Refining a nanobody against a dienelactone hydrolase domain

The target was a dienelactone hydrolase domain-containing protein from Eumetazoa, possibly just one domain of it: MVGVTGFGMGGALSLAAGALLQDGVDAIAPFYGIPDEKLCNVSTIKCPVQCHFGALDDMVGFSSRKDAEKLEEKLKAGKVDYEMNIYDGAAHAFTNGIGPNYNTDSCHLALERLFTFMNKSLVE

The starting binder was this nanobody, with both chains numbered sequentially rather than by an antibody scheme: EVQLVESGGGQVETGGSLRLSCQASGSGFSEYHMAWFRQRPGKEREFVATIYAIGGLTTYGSSVKGRFTISRDNAKSTVYLQMNSLKPEDTAVYYCYADREFFASWGQGTQVTVSS

A model of the two together, with the target as the first chain:
Amino acid sequence: MVGVTGFGMGGALSLAAGALLQDGVDAIAPFYGIPDEKLCNVSTIKCPVQCHFGALDDMVGFSSRKDAEKLEEKLKAGKVDYEMNIYDGAAHAFTNGIGPNYNTDSCHLALERLFTFMNKSLVE
Amino acid sequence: EVQLVESGGGQVETGGSLRLSCQASGSGFSEYHMAWFRQRPGKEREFVATIYAIGGLTTYGSSVKGRFTISRDNAKSTVYLQMNSLKPEDTAVYYCYADREFFASWGQGTQVTVSS
Repeated sequence: MVGVTGFGMGGALSLAAGALLQDGVDAIAPFYGIPDEKLCNVSTIKCPVQCHFGALDDMVGFSSRKDAEKLEEKLKAGKVDYEMNIYDGAAHAFTNGIGPNYNTDSCHLALERLFTFMNKSLVE
Repeated sequence: EVQLVESGGGQVETGGSLRLSCQASGSGFSEYHMAWFRQRPGKEREFVATIYAIGGLTTYGSSVKGRFTISRDNAKSTVYLQMNSLKPEDTAVYYCYADREFFASWGQGTQVTVSS
């Protein structure tokens, strides 16, 4: 079984992998990145998706709170098995431990959720 | 981590062209996904263009598609934004952005001013 996670543009690619390679991906956990709608249709993803976004993310057109809400609408419309996590107080790249937006509490919570999600989703 | 420095901004008339450059320093440039964002006066920072590390896949914001072209030269650790048919609404500070796994970096920005 294969799980895919990614951060920023890697997060966008993780969703794209799920939509385009369907049989090859068994769980997806994107962090603060959404693929362009002309690249893929996220509503077609067949595996579980655990999303992670910062509530203060201001990268409009890519990972803002409003963009994450639009992503959720598409996943819901496709009946995708998804979980949407939006972290109060976190901005873009809140897991980057050497960056200005590092948010310790949100990062630790997100990584704990990631571990639990992948452990559950990739067992059988 | 990678450090990013933008250049090539300036003042240009409506209909004109500019080419922005973003020089990266640090290791592993070819593994980074690169993008341009911009911040117009009084607006939030918005997506302009992306070029992914693998396969050179590019995507564009709807307001710039057909007018702007993003490219990269891994040998020079540089990403470019060719901006054609410029409009006053393209006036903004343009930021280079790079990410790879947990790492994300912004440049300091370069001002583009399009006069009517």

All structures and binding effects described here were computed by a prediction model, not measured in a laboratory.

The first candidate put histidine in place of the binder's Leu57 in CDR2, and arginine in place of Tyr97 and leucine in place of Phe103 in CDR3. On the target, Leu57 had touched Leu39, Phe103 had touched Ile98, and Tyr97 had lain against Met9, Met59 and His92, hydrogen bonding to the histidine. The candidate scored far below the starting design, which remained the reference, the design to beat. No reliable complex emerged. A positive charge between two methionines was a plausible cause, though the substitutions could not be separated.

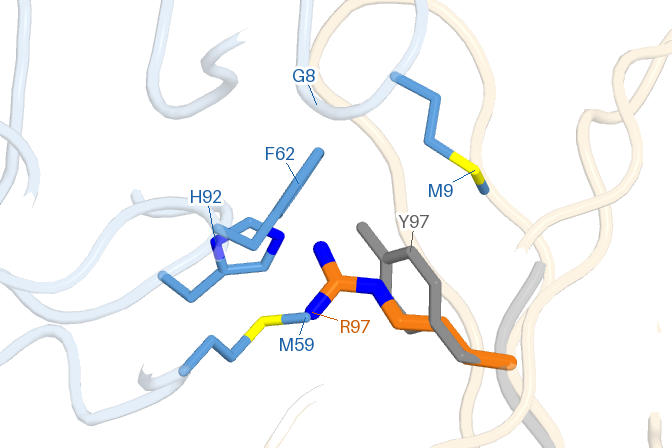
Arginine in place of Tyr97, laid onto the earlier pose near target Met9, Met59 and His92, with the old side chain gray, the new one orange and target residues blue. Each close-up shows one of several predicted models, with close polar atoms joined by dashes; the text follows the consensus of the predictions, so the two can differ.

Next came valine in place of Met34 in CDR1, with aspartate in place of Glu101 and isoleucine in place of Phe102 in CDR3. Met34 had only grazed target Met9 and Glu101 target Phe7, while Phe102 had rested on Phe7 and Thr95. This scored above the reference and replaced it. Val34 and Asp101 stayed peripheral, and Ile102 met the target's Phe7 and Asn96. A compact hydrophobic group may have fitted better there, but any of the three could have helped.

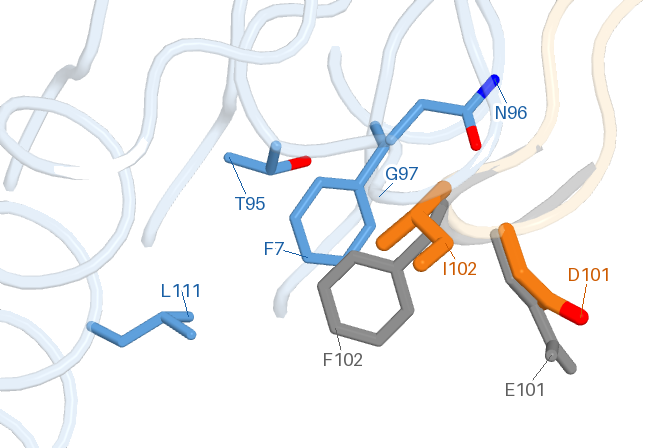
Isoleucine in place of Phe102 and aspartate in place of Glu101, with target Phe7, Thr95 and Asn96.

The third candidate carried arginine in place of Val34, serine in place of Asp99 and lysine in place of Ala104. Val34 had brushed target Met9, and Ala104 target Ala93 and Asn96. Asp99, in CDR3, had sat against the target's Gly8 and Met9 and hydrogen bonded to the Met9 backbone. The result fell far below the reference, without a dependable binding position. Serine may have been too short to keep that bond, and position 34 usually points into a nanobody's core, a poor place for arginine.

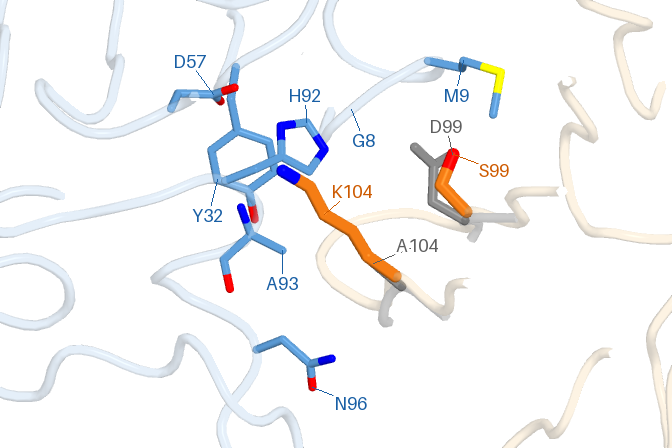
Serine in place of Asp99 and lysine in place of Ala104, laid onto the earlier pose near target Gly8, Met9, Ala93 and Asn96.

Proline then went in place of the binder's Asp101, which had made only glancing contact with target Phe7. It scored far below the reference, and the model could not place the binder with confidence. So light a contact hardly explained this. More likely, proline's restricted backbone disturbed the shape of CDR3.

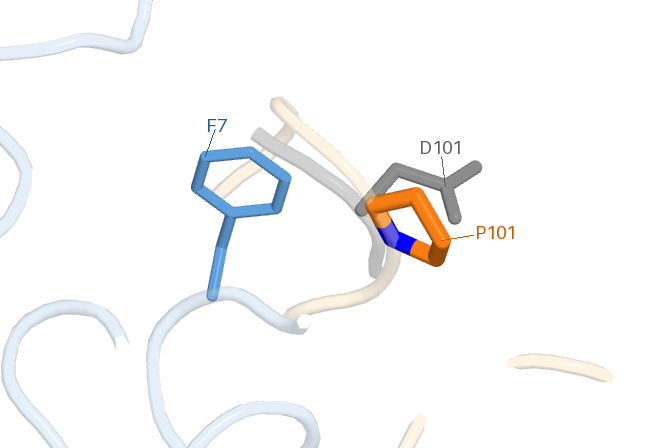
Proline in place of Asp101, beside target Phe7.

In CDR2, valine was tried in place of Tyr52, whose ring had covered the target's helical residues Met9 and Leu13. The candidate came in far below the reference. Val52 scarcely reached Leu13, and although the binder's His33 picked up that residue, Thr50 lost target Met9 and Ile102 lost target Asn96. Valine was apparently too small to span this hydrophobic patch.

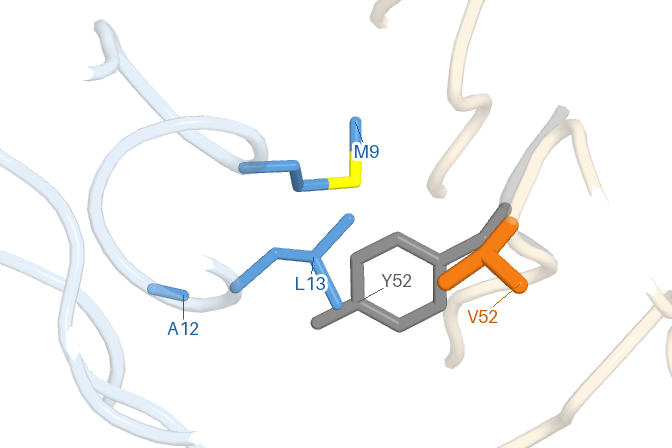
Valine in place of Tyr52, with target Met9, Ala12 and Leu13.

Another candidate had valine in place of Tyr97, the binder residue that touched target Met9 and Met59 and hydrogen bonded to His92. This too scored far below the reference. Val97 just skimmed Met9, and a regained backbone hydrogen bond from the binder's Ala104 to target Asn96 did not compensate. The site seemed to need tyrosine's reach, with a ring for the methionines and a hydroxyl for the histidine.

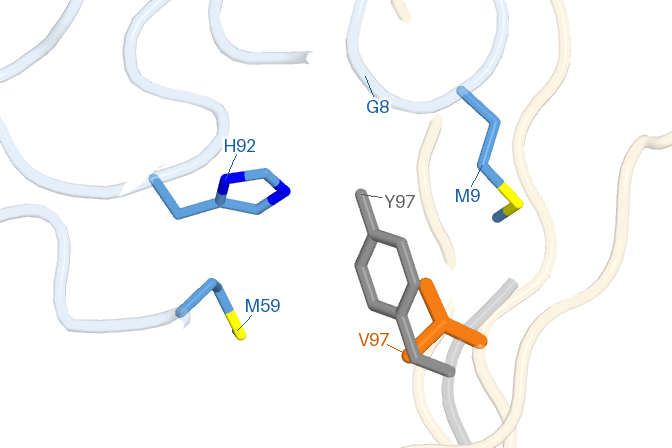
Valine in place of Tyr97, with target Met9, Met59 and His92.

Serine in place of Ile102 altered the side chain lying against the target's Phe7 and Asn96. It scored below the reference. Ser102 still touched Phe7 but no longer Asn96, and its small polar group probably offered the aromatic ring too little nonpolar surface.

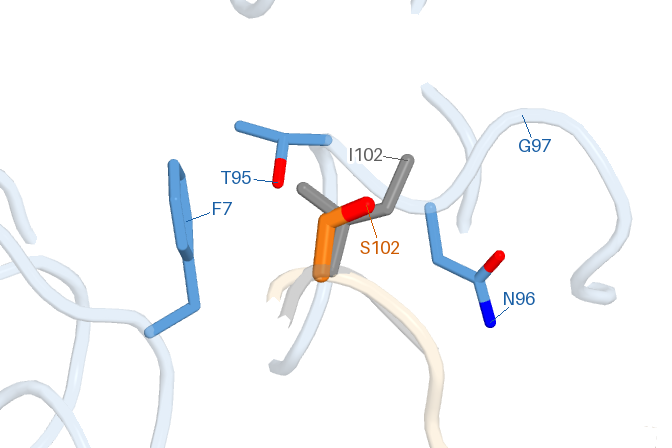
Serine in place of Ile102, with target Phe7, Thr95 and Asn96.

The next candidate combined serine in place of both Ala53 and Gly56 in CDR2 with leucine in place of Phe103. Of the old residues, only Phe103 had steadily touched the target, at Ile98. Scoring above the reference, this became the new one. Leu103 kept the Ile98 contact, as suited another hydrophobic residue, and neither serine engaged the target. The contacts did not explain the gain, but leucine's success here made it a less likely culprit in the first candidate.

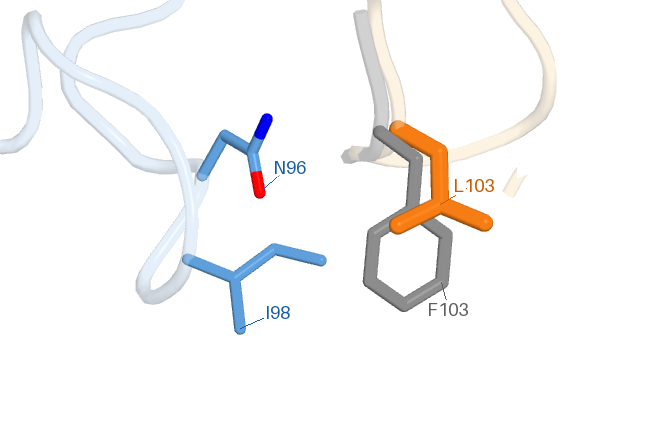
Leucine in place of Phe103, with target Asn96 and Ile98.

Isoleucine in place of Ala35 in CDR1 was then joined by phenylalanine in place of Ala98 and glutamine in place of Ile102. The binder's Ala35 had touched target Met9, its Ala98 had no consistent partner, and Ile102 had met target Phe7 and Asn96. The combination scored far below the reference and gave no trustworthy complex. Enlarging two alanines may have caused crowding, and glutamine brought a polar group to Phe7.

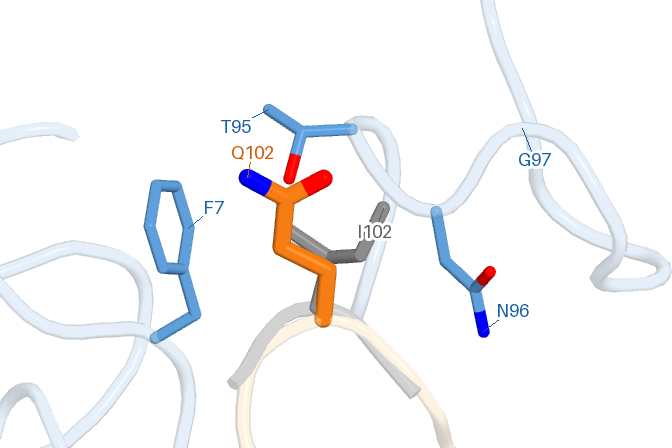
Glutamine in place of Ile102, with target Phe7, Thr95 and Asn96.

Isoleucine was tested alone in place of His33, a CDR1 residue resting on target Met9. It landed far below the reference, with the binder's position left uncertain. Greater hydrophobicity was evidently not enough beside Met9, and perhaps the flat histidine ring fitted where a branched chain could not.

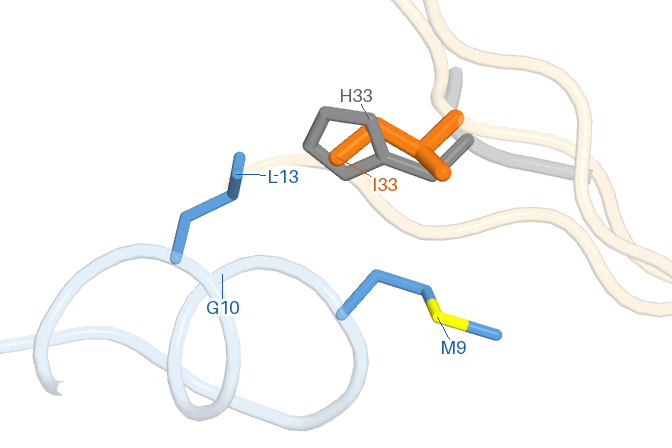
Isoleucine in place of His33, with target Met9, Gly10 and Leu13.

The following candidate put methionine in place of Val34, glycine in place of Asp101 and phenylalanine in place of Ile102, restoring two starting residues. Val34 and Asp101 had lightly touched target Met9 and Phe7 respectively, and Ile102 had lain on Phe7 and Asn96. It scored below the reference. Positions 34 and 101 remained marginal, Phe102 returned to target Phe7 and Thr95, and the binder's Glu1 reached target Ile98. The result fitted a preference for a smaller residue at 102, although glycine could also have loosened the loop.

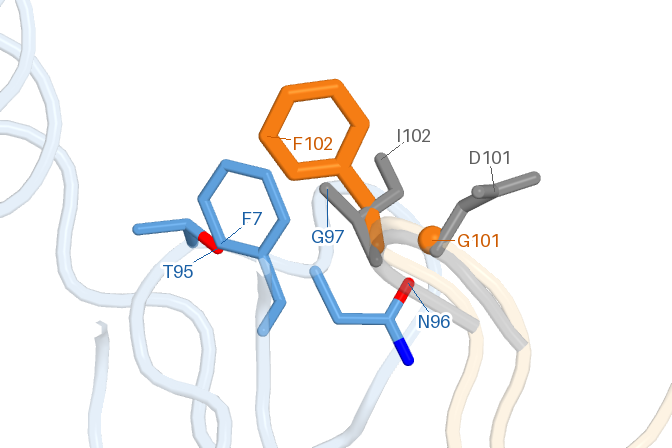
Phenylalanine in place of Ile102 and glycine in place of Asp101, with target Phe7, Thr95 and Asn96.

Valine in place of Ile102 removed one carbon from the side chain touching target Phe7 and Asn96. The candidate scored above the reference and took over. Val102 held Phe7 without Asn96. Serine had done the same and fared worse, which suggested that nonpolar character beside Phe7 mattered more than reaching Asn96.

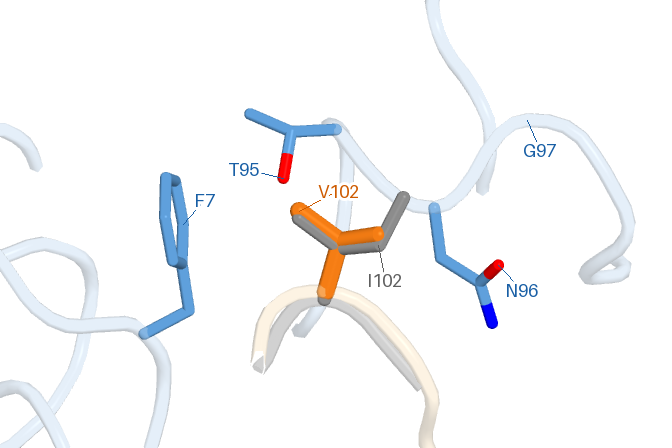
Valine in place of Ile102, with target Phe7, Thr95 and Asn96.

Glutamate in place of Tyr52, asparagine in place of Val102 and valine in place of Leu103 came together. The old residues had covered the target's Met9 and Leu13, Phe7, and Ile98, respectively. This candidate scored far below the reference, and no convincing arrangement was found. Two hydrophobic contacts had been handed to charged or polar groups and a third residue shortened, any of which might have been responsible.

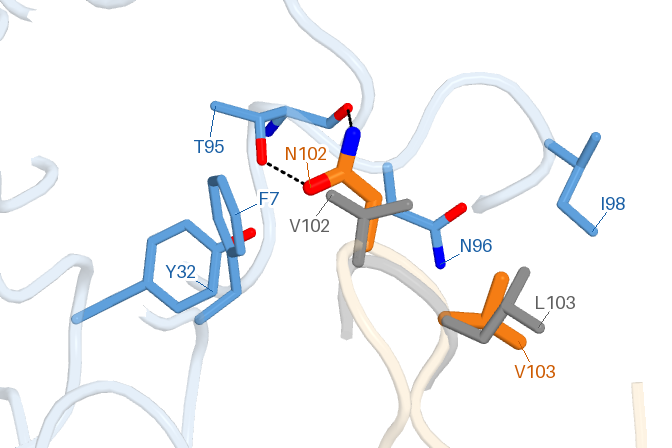
Asparagine in place of Val102 and valine in place of Leu103, with target Phe7, Asn96 and Ile98.

Near the end of CDR3, aspartate went in place of Ala104, which had been only loosely in touch with target Ala93 and Asn96. It scored above the reference and was carried forward. Asp104 hydrogen bonded to Asn96, while the binder's Tyr97 stopped packing against target His92 but kept its hydrogen bond. A carboxylate is a good acceptor for an asparagine amide, so the new bond probably accounted for the gain.

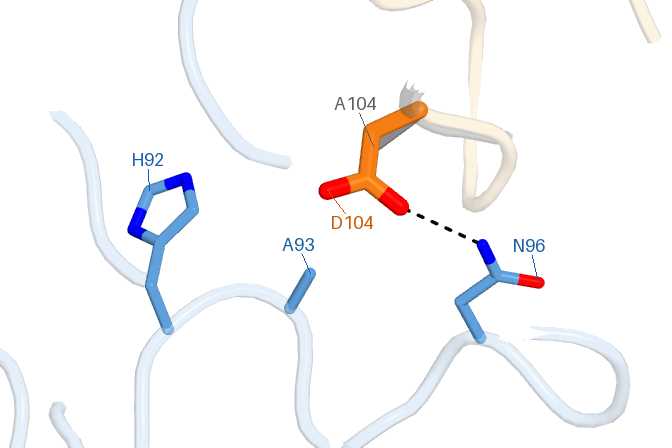
Aspartate in place of Ala104, with target His92, Ala93 and Asn96.

Tyrosine was then placed in the binder in place of Asp99, which had touched target Met9 and hydrogen bonded to its backbone. The score dropped far below the reference, and the complex could not be modelled reliably. The bulky ring presumably could not fit where a short carboxylate had approached the backbone.

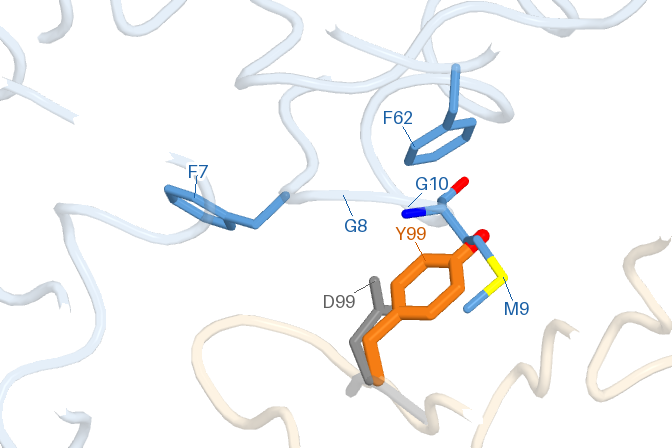
Tyrosine in place of Asp99, laid onto the earlier pose near target Phe7, Gly8 and Met9.

Another candidate had asparagine in place of both Thr50 and Thr59 in CDR2, and isoleucine in place of Val102. Thr50 had touched target Met9 and Thr59 target Asp36, while Val102 by now touched Phe7 and Thr95. It scored above the reference and succeeded it. Both asparagines kept their predecessors' partners, and Ile102 touched Phe7 alone, so the contacts offered no clear explanation. Since valine had earlier beaten isoleucine, one or both asparagines may have supplied the gain.

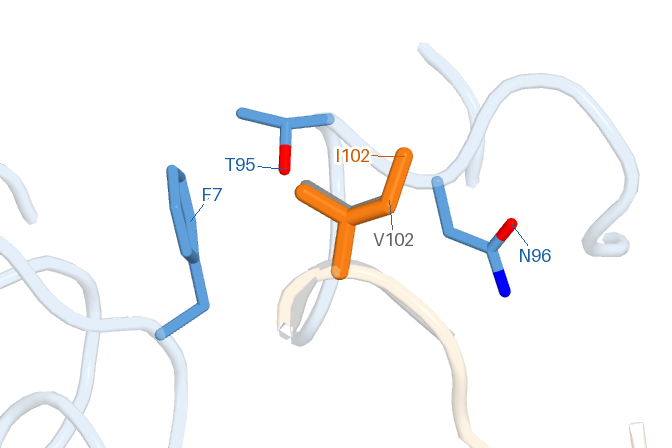
Isoleucine in place of Val102, with target Phe7, Thr95 and Asn96.

Histidine in place of Tyr52 put a different ring at the binder position covering target Met9 and Leu13. This scored below the reference. His52 preserved both contacts, which valine had not, but its smaller, more polar ring was probably a poorer cover for them than tyrosine.

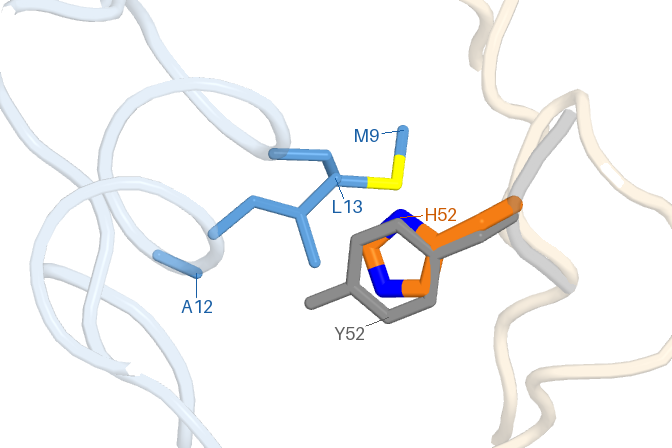
Histidine in place of Tyr52, with target Met9, Ala12 and Leu13.

Histidine was also tried in place of Asn50, the binder's CDR2 residue beside target Met9. It scored far below the reference, even though His50 touched both Met9 and the target's Phe62. The added contact may have reflected crowding in a space suited to threonine or asparagine.

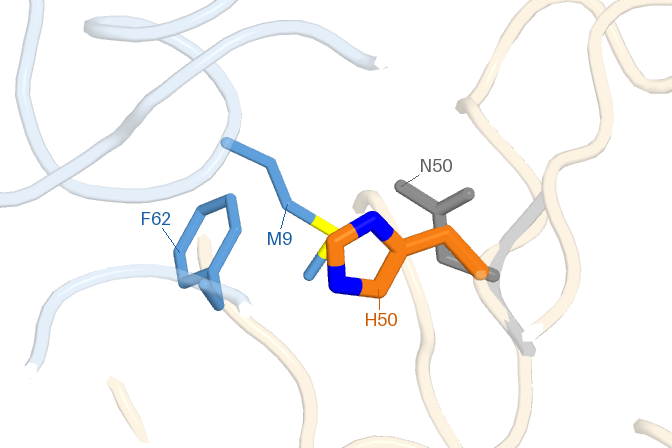
Histidine in place of Asn50, with target Met9 and Phe62.

Serine in place of both Ala35 and Asn59 was combined with proline in place of Tyr97. On the target, Ala35 had touched Met9, Asn59 had touched Asp36, and Tyr97 had met Met9 and Met59 while hydrogen bonding to His92. The candidate scored far below the reference, with no credible binding position. Losing Tyr97 was the likeliest cause, given the earlier result with valine there, though the serines may have contributed.

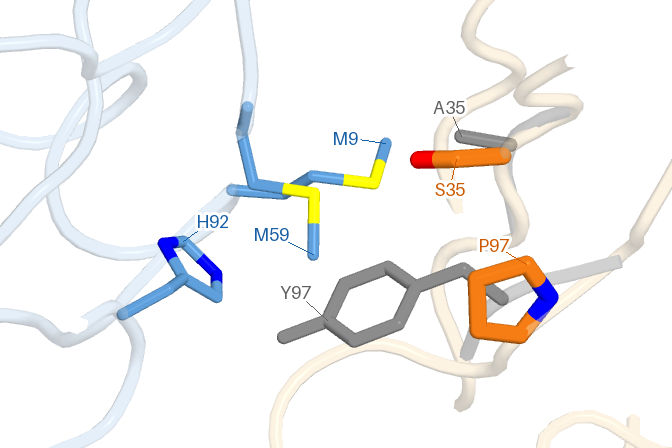
Proline in place of Tyr97 and serine in place of Ala35, with target Met9, Met59 and His92.

The best design overall was therefore the candidate that introduced Asn50 and Asn59. It also differed from the start by Val34, Ser53, Ser56, Asp101, Ile102, Leu103 and Asp104. It scored far above the starting design, with a confidently predicted interface.

Its sequence was: EVQLVESGGGQVETGGSLRLSCQASGSGFSEYHVAWFRQRPGKEREFVANIYSIGSLTNYGSSVKGRFTISRDNAKSTVYLQMNSLKPEDTAVYYCYADRDILDSWGQGTQVTVSS

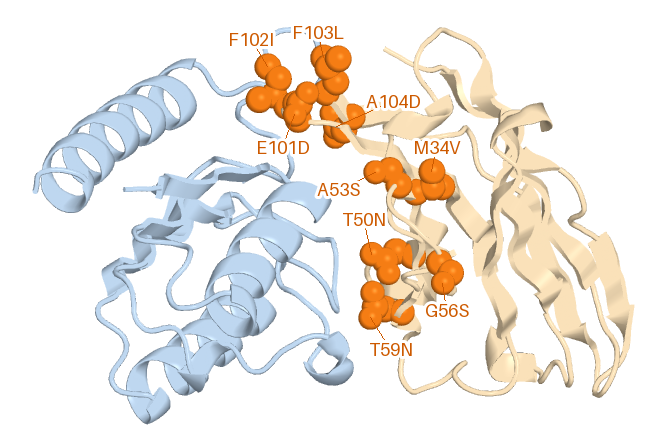
The whole final complex, with the target pale blue, the binder pale orange and side chains that differ from the start as orange spheres.

The predictions favored a binder that closely surrounded the target's Met9. That meant keeping the binder's His33, a large ring at Tyr52 extending to target Leu13, Tyr97 reaching target Met59 and His92, and Asp99 bonding to the Met9 backbone. A modest side chain such as asparagine suited position 50, and alanine remained at 35. The binder's framework supplied further contacts that no candidate tested: Phe37 and Trp106 on target Met59, and backbone hydrogen bonds from Arg45 and Phe47 to target Val60.

Around that center, the predictions favored valine or isoleucine at binder position 102 for target Phe7, a hydrophobic residue such as leucine at 103 for target Ile98, and aspartate at 104 to bond with target Asn96. They argued against shrinking either tyrosine, adding bulk at 50 or 99, and using isoleucine at 33, proline at 101 or a polar residue at 102.